Client: A tryptophan sits on an exposed strand of my target, GDP-mannose pyrophosphatase from Gammaproteobacteria. How does my minibinder meet it?
Target sequence: MEIVRHPGGAGILAIDERDYVCLLRQYRYSVKDWIWEIPAGLIDRNEEPLNTAKRELREEAGLVAKEWKSLGFILPTPGFCNEKIFLYEARAIRFVGSNPEAEEQIEIHWLTLSEALDMAINNQIVDAKTIAILMRTNQVMT
Starting binder: SNINPIKVLGEAMEIMKYASEEKKEAIVSFLQALFSEALPDFKVKVRAIPKPIGEPPEVVITLKKR

In silico complex, binder last:
Amino acid sequence: MEIVRHPGGAGILAIDERDYVCLLRQYRYSVKDWIWEIPAGLIDRNEEPLNTAKRELREEAGLVAKEWKSLGFILPTPGFCNEKIFLYEARAIRFVGSNPEAEEQIEIHWLTLSEALDMAINNQIVDAKTIAILMRTNQVMT
Amino acid sequence: SNINPIKVLGEAMEIMKYASEEKKEAIVSFLQALFSEALPDFKVKVRAIPKPIGEPPEVVITLKKR
Repeated sequence: MEIVRHPGGAGILAIDERDYVCLLRQYRYSVKDWIWEIPAGLIDRNEEPLNTAKRELREEAGLVAKEWKSLGFILPTPGFCNEKIFLYEARAIRFVGSNPEAEEQIEIHWLTLSEALDMAINNQIVDAKTIAILMRTNQVMT
Repeated sequence: SNINPIKVLGEAMEIMKYASEEKKEAIVSFLQALFSEALPDFKVKVRAIPKPIGEPPEVVITLKKR
């Protein structure tokens, strides 16, 4: 059996002091639909996963954060692909603006962590890394 | 700088839990002005997706480079 090689990725749950979280709606050609995802991206050559997470949070959501916590990683398809997606919780958030390509439009959604968890439970969020990061955060309830 | 729009957004979402629709519209307009001032190179739209009283709205920020 051949194994697909993949550089891996990093994903970020940006969460404020009131447990509001940042999600994106992203069109994915492979499924021909708009899906809910955390900010995330591929690890560039020679890039540490945390630096990928910081870069992608800024590029996709216009955010920087002072406090970072690793939430481990997931293996989305270990049966044929060696991809690891490293997960990070990001706090102490500031908005600094994104730098998208000139024709690109970015839609950034802020909602409660509780609602995001409900969306994952009710099959509204179907992206594996996004479900996993919502499950792994330790700021679930009051 | 001096004002963090994300912190203002979080406070605004708390206020909107119990606000009238007229007050929510005013808050959304204020947020749109705030983010637009912070990002002069972008067209910024802000909207709120309504929720039942007692739940904060989902706030959507759309950025398109000018």

Consultant: That is the target's Trp110. The binder's first helix rests against it and nearby Tyr20 and Phe95, while the binder's second strand pairs with the target strand running from Ile106 to Trp110. All structures and binding outcomes here come from computational prediction, not measurement. Each variant is compared with the parent sequence, meaning the best design so far.

Client: Is the P5L/K7E/E14D/F42Y variant predicted to bind less or more avidly than the starting binder?

Consultant: More avidly, so it becomes the parent sequence. In the binder's first helix, Leu5 settles against the target's Phe95, which proline only grazed. Asp14 keeps the hydrogen bond to target Tyr20 and, like Glu7, forms a salt bridge with target Arg18. On the first strand, Tyr42 trades contact with target Pro100 for a hydrogen bond to the Ser98 backbone. No single edit can be credited.

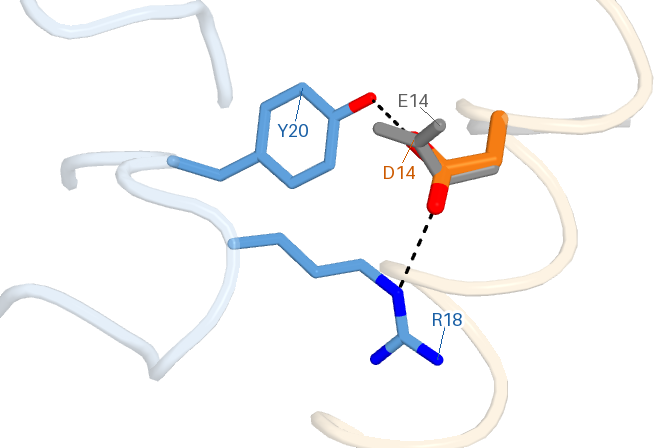
E14D beside the target's Arg18 and Tyr20, with the old side chain gray, the new one orange and target residues blue. In every panel, a dashed line is a polar contact in that particular model; only those that persist from model to model count as bonds in the text.

Client: Could E58H give the binder a tighter predicted hold?

Consultant: Yes, a tighter hold, and the edit is carried forward. On the binder's second strand, histidine keeps glutamate's hydrogen bond to target His109 and contact with Leu111. Its ring may fit there better, and it removes a negative charge that started out near target Glu115.

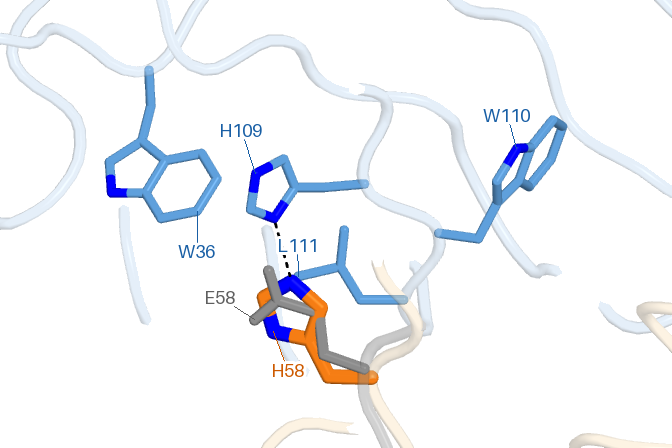
E58H with the target's Trp36, His109, Trp110 and Leu111.

Client: Is the target expected to be bound less tightly after E7N?

Consultant: No, about equally tightly, so the parent sequence stays. Asparagine removes a like charge near target Glu17 and hydrogen-bonds to Arg18, but neither change seems to count for much.

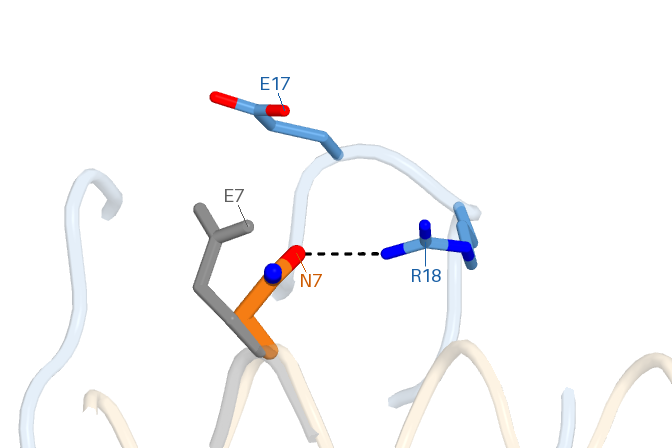
E7N near the target's Glu17 and Arg18.

Client: Is predicted binding better after L5F/L39V/I61H/L63K, or not?

Consultant: It's far worse, with no reliable placement of the binder. In the parent sequence, Leu5, Leu39 and Leu63 all touch target Phe95, and Ile61 pairs with target Ile108. Putting histidine and lysine into this oily region is plausibly costly, though the edits cannot be separated.

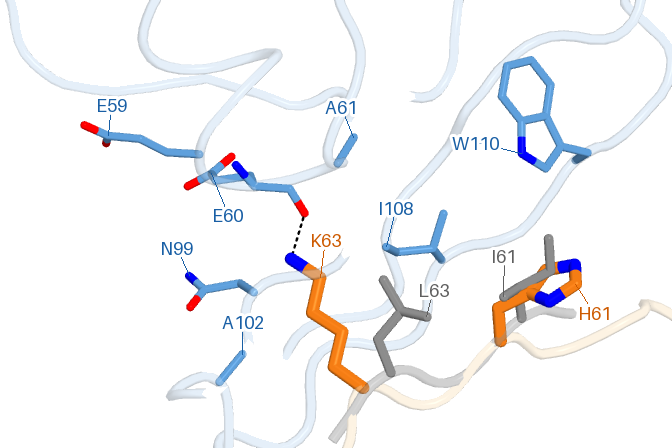
L63K and I61H, with target residues including Asn99, Ile108 and Trp110.

Client: Should the L5P/E7D/D14E/T62I variant bind less or more avidly?

Consultant: Less avidly, the prediction says. The binder's Glu14 still hydrogen-bonds to target Tyr20 but lacks aspartate's salt bridge to Arg18. Pro5 still touches target Phe95, Asp7 finds no lasting partner, and Ile62 adds contact with target Glu107. The lost bridge may contribute, but it isn't isolated.

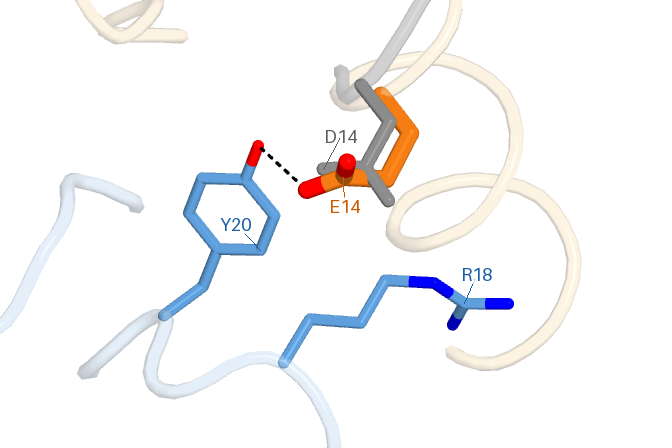
D14E beside the target's Arg18 and Tyr20.

Client: Could K65Y tighten the modelled hold?

Consultant: No, the hold stays similar. At the end of the binder's second strand, Lys65 hydrogen-bonds to the backbone of target Asn99, Pro100 and Glu104. Tyrosine merely skims that loop, so those bonds appear dispensable.

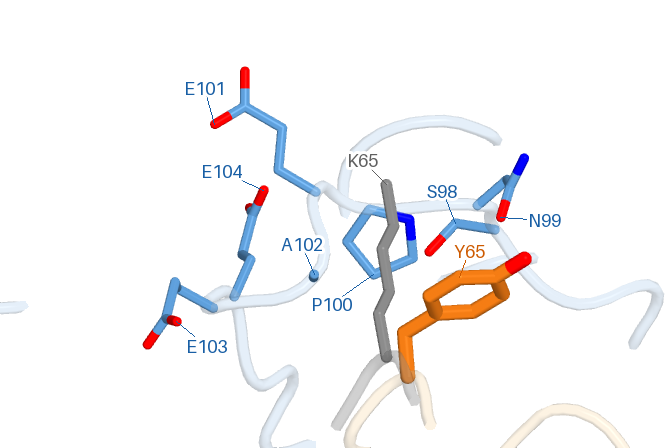
K65Y along the target loop from Ser98 to Glu104.

Client: Will the target be bound less tightly after L9I, by prediction?

Consultant: Yes, much less tightly. Both side chains lie against target Trp110, so the contacts don't explain the drop. Isoleucine branches closer to the backbone, which may suit the binder's helix or the fit against tryptophan poorly.

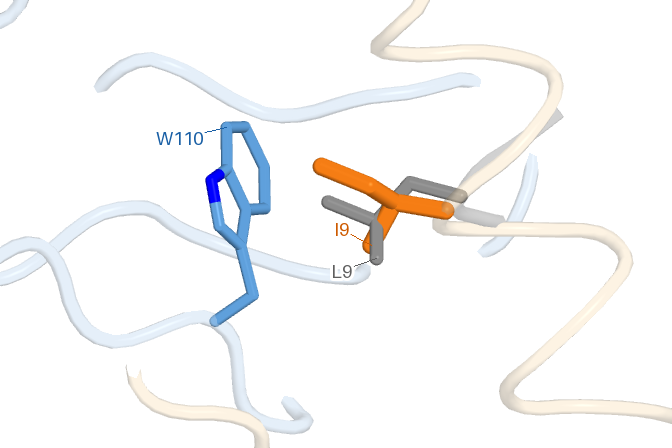
L9I against the target's Trp110.

Client: Is computed binding better after K65L, or not?

Consultant: Not better; essentially unchanged. Leucine keeps the backbone pairing with target Glu104 and gives up lysine's other contacts with that loop. As with tyrosine, the side chain seems to matter little.

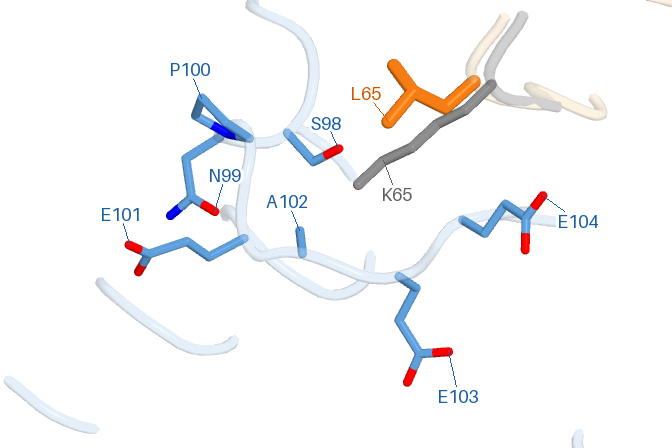
K65L along the target loop from Ser98 to Glu104.

Client: Does the model have the L5V/F35M/K51M/V60G variant binding less or more avidly?

Consultant: Far less avidly. Val5 still reaches target Phe95, but Met35, in the binder's second helix, loses phenylalanine's contact with it. Met51 cannot keep the salt bridge to target Glu115. Gly60 gives up valine's packing against target Glu107 and His109, and glycine generally weakens strands. Any of these could contribute.

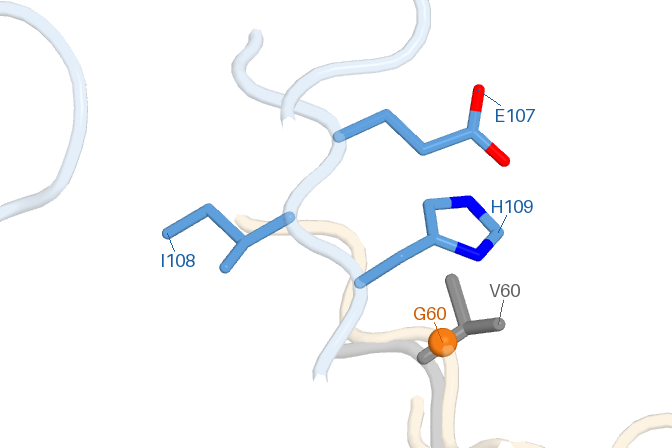
V60G opposite the target's Glu107, Ile108 and His109.

Client: Could E7P/E11A/P57I/I61M give a tighter hold in the model?

Consultant: No, a looser hold. Ala11 forfeits the salt bridge to target Arg18, Ile57 has only glancing contact with target Tyr20 where proline sat snugly, and Pro7 may strain the binder's helix. Met61 preserves the backbone pairing with target Ile108. The cause remains unresolved.

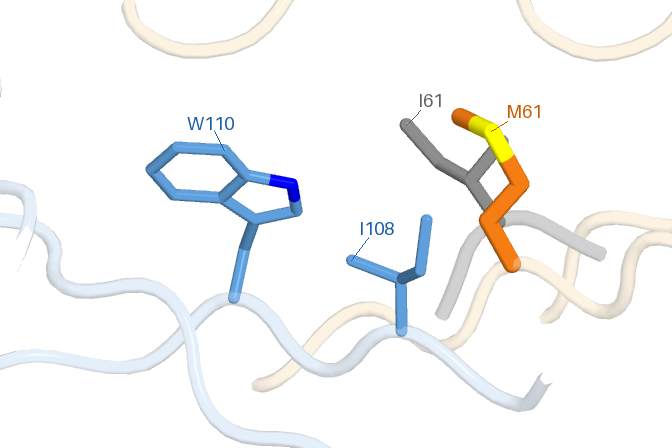
I61M beside the target's Ile108 and Trp110.

Client: Is the target predicted to be bound less tightly after L9F?

Consultant: Yes, less tightly. Phenylalanine still meets target Trp110, but the binder's Asn4 loses its hydrogen bond to the target's Ile93 backbone, and Asp14 loses one to Tyr20. The larger ring may displace the helix. Together with isoleucine's result, this suggests that leucine's particular shape matters.

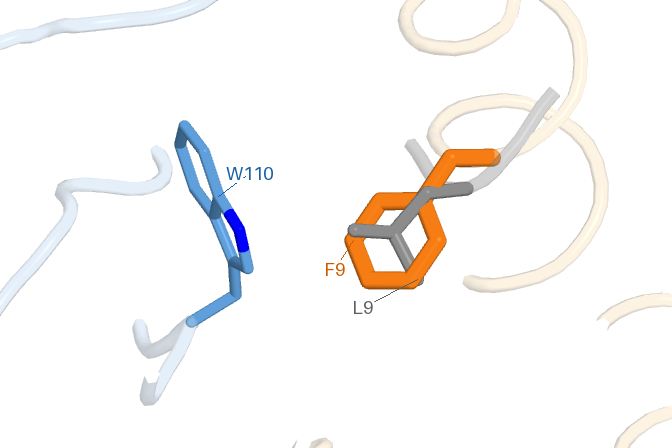
L9F against the target's Trp110.

Client: Is expected binding better after E7A/L9F/D14K/L39P, or not?

Consultant: It's far worse, and no trustworthy complex emerges. L9F is already unfavorable alone. Lys14 could add repulsion where aspartate paired with target Arg18, and Pro39 could distort the binder loop beside target Phe95, but these are inferences from the parent sequence's contacts.

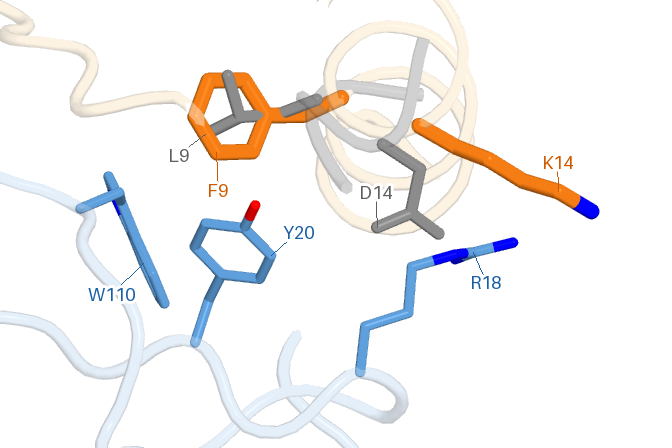
D14K and L9F with the target's Arg18, Tyr20 and Trp110.

Client: Is the E11Q/D14L/R47Q/I61L variant computed to bind less or more avidly?

Consultant: Much less avidly. Gln11 and Leu14 give up the salt bridges to target Arg18, and Leu14 cannot keep aspartate's hydrogen bonding to Tyr20. Gln47 drops a bridge to target Glu107 that comes and goes among predictions. Leu61 keeps its backbone pairing. Lost charge pairing is a possible cause, though not an isolated one.

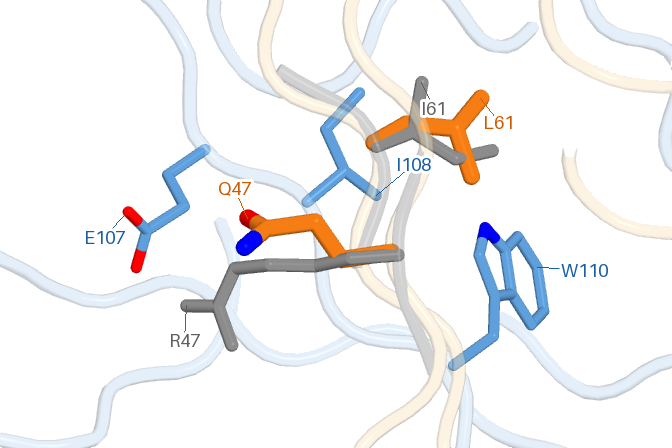
I61L and R47Q with the target's Glu107, Ile108 and Trp110.

Client: Could E11Q/M13I/D14F/L39F tighten the predicted hold?

Consultant: No, it stays similar. The bridges to target Arg18 vanish again, and Ile13 touches target Tyr20 but no longer Trp110. Meanwhile Phe39 spreads across target Phe95, Val96 and Gly97, perhaps compensating. So the Arg18 bridges appear not to be essential, and their loss alone may not explain the previous variant.

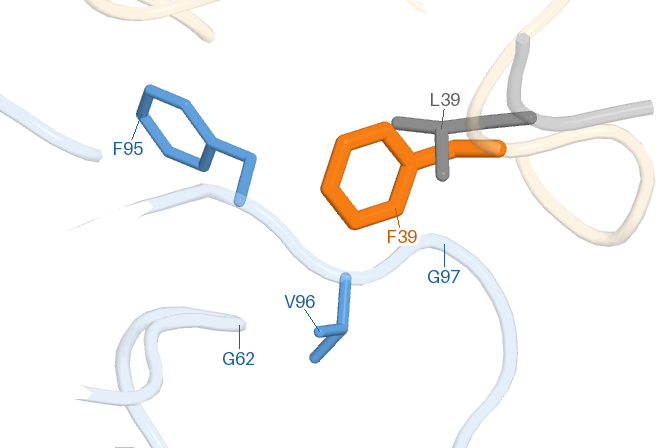
L39F with the target's Gly62, Phe95, Val96 and Gly97.

Client: Will Q32E leave the target less tightly bound in the model?

Consultant: No, about equally tightly. Neither glutamine nor glutamate at this spot in the binder's second helix makes lasting contact with the target, which fits the lack of effect.

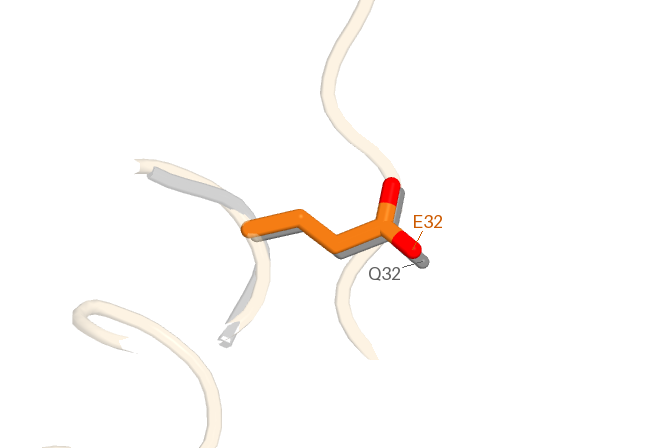
Q32E, with no target residue close enough to draw.

Client: Is predicted binding better after E7R, or not?

Consultant: Not better; about the same. Arginine turns a like-charge encounter with target Glu17 into a salt bridge. Since glutamate, asparagine and arginine fare alike, surrounding water may be muting the charges here.

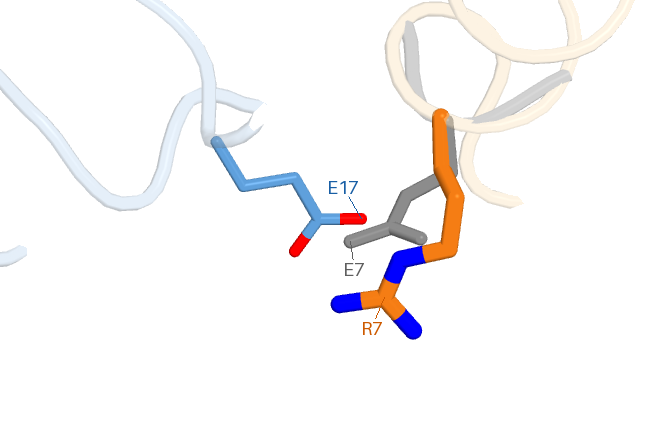
E7R beside the target's Glu17.

Client: Is the H58Q variant expected to bind less or more avidly?

Consultant: Less avidly. Glutamine retains the hydrogen bond to target His109 and the contact with Leu111, so these don't account for the difference. Histidine now beats both an acid and a neutral amide, suggesting that its ring contributes something beyond removing charge.

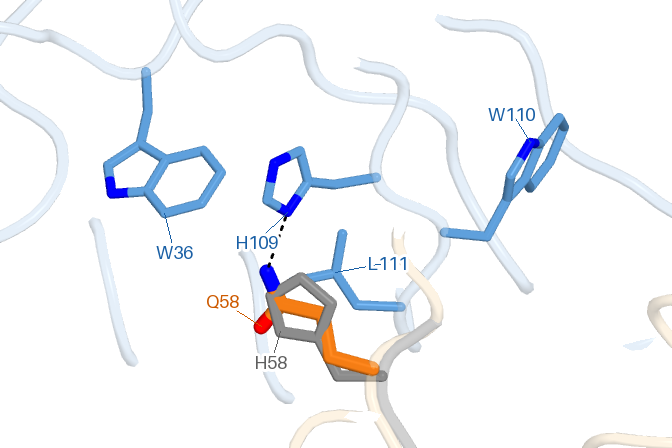
H58Q with the target's Trp36, His109, Trp110 and Leu111.

Client: Could L39S/E55K/P56E/R66Q give a tighter modelled hold?

Consultant: Yes, a tighter hold, making this the parent sequence. Ser39 only brushes target Phe95, Glu56 touches target Thr112 as proline did, and Lys55 and Gln66, like their predecessors, have no lasting target partner. Elsewhere, the binder's Ile61 and Leu63 gain contact with target Ile108 and Ile106, and Tyr42 shifts its hydrogen bonding from target Ser98 to Asn99. The strand may seat better, but no individual edit explains it.

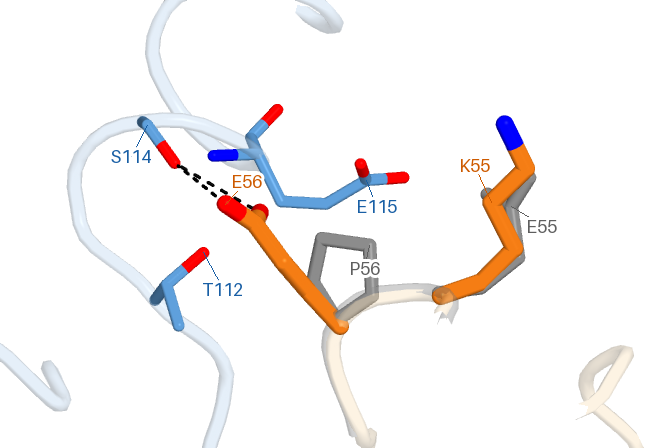
P56E and E55K near the target's Thr112, Ser114 and Glu115.

Client: Which design is best overall?

Consultant: That one, carrying P5L/K7E/E14D/L39S/F42Y/E55K/P56E/E58H/R66Q. It is predicted to bind far better than the starting binder, with a confidently modelled interface.
Final binder: SNINLIEVLGEAMDIMKYASEEKKEAIVSFLQALFSEASPDYKVKVRAIPKPIGKEPHVVITLKKQ

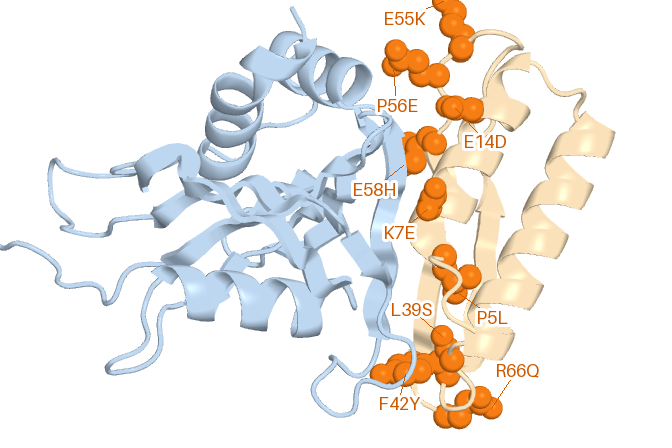
The final complex, with the target pale blue, the binder pale orange and side chains that differ from the start as orange spheres.

Client: What does this target want from a binder?

Consultant: The predictions favor a paired strand beside a hydrophobic patch. The backbones of binder Val59, Ile61, Leu63 and Lys65 pair with target Trp110, Ile108, Ile106 and Glu104. Nonpolar side chains at binder positions 5, 6, 9, 13, 35 and 63 cover the surface around target Phe95 and Trp110. The clearest preferences, isolated by single edits, are leucine at 9 and histidine at 58, the latter against target His109 and Leu111.

The favored design also has acids at 11 and 14 facing target Arg18, Tyr42 bonding to the target's Asn99 backbone, and Lys51 facing target Glu115, though their separate value is uncertain. Binder positions 7, 32 and 65 tolerate the single edits tried, and 39 need not be hydrophobic.

The predictions argue against isoleucine or phenylalanine at 9, and glutamate or glutamine at 58. More tentatively, since the evidence comes from combined edits, they favor keeping Phe35 and avoiding glycine at 60, polar side chains at 61 and 63, proline within the first helix, and a positive charge facing target Arg18 from position 14.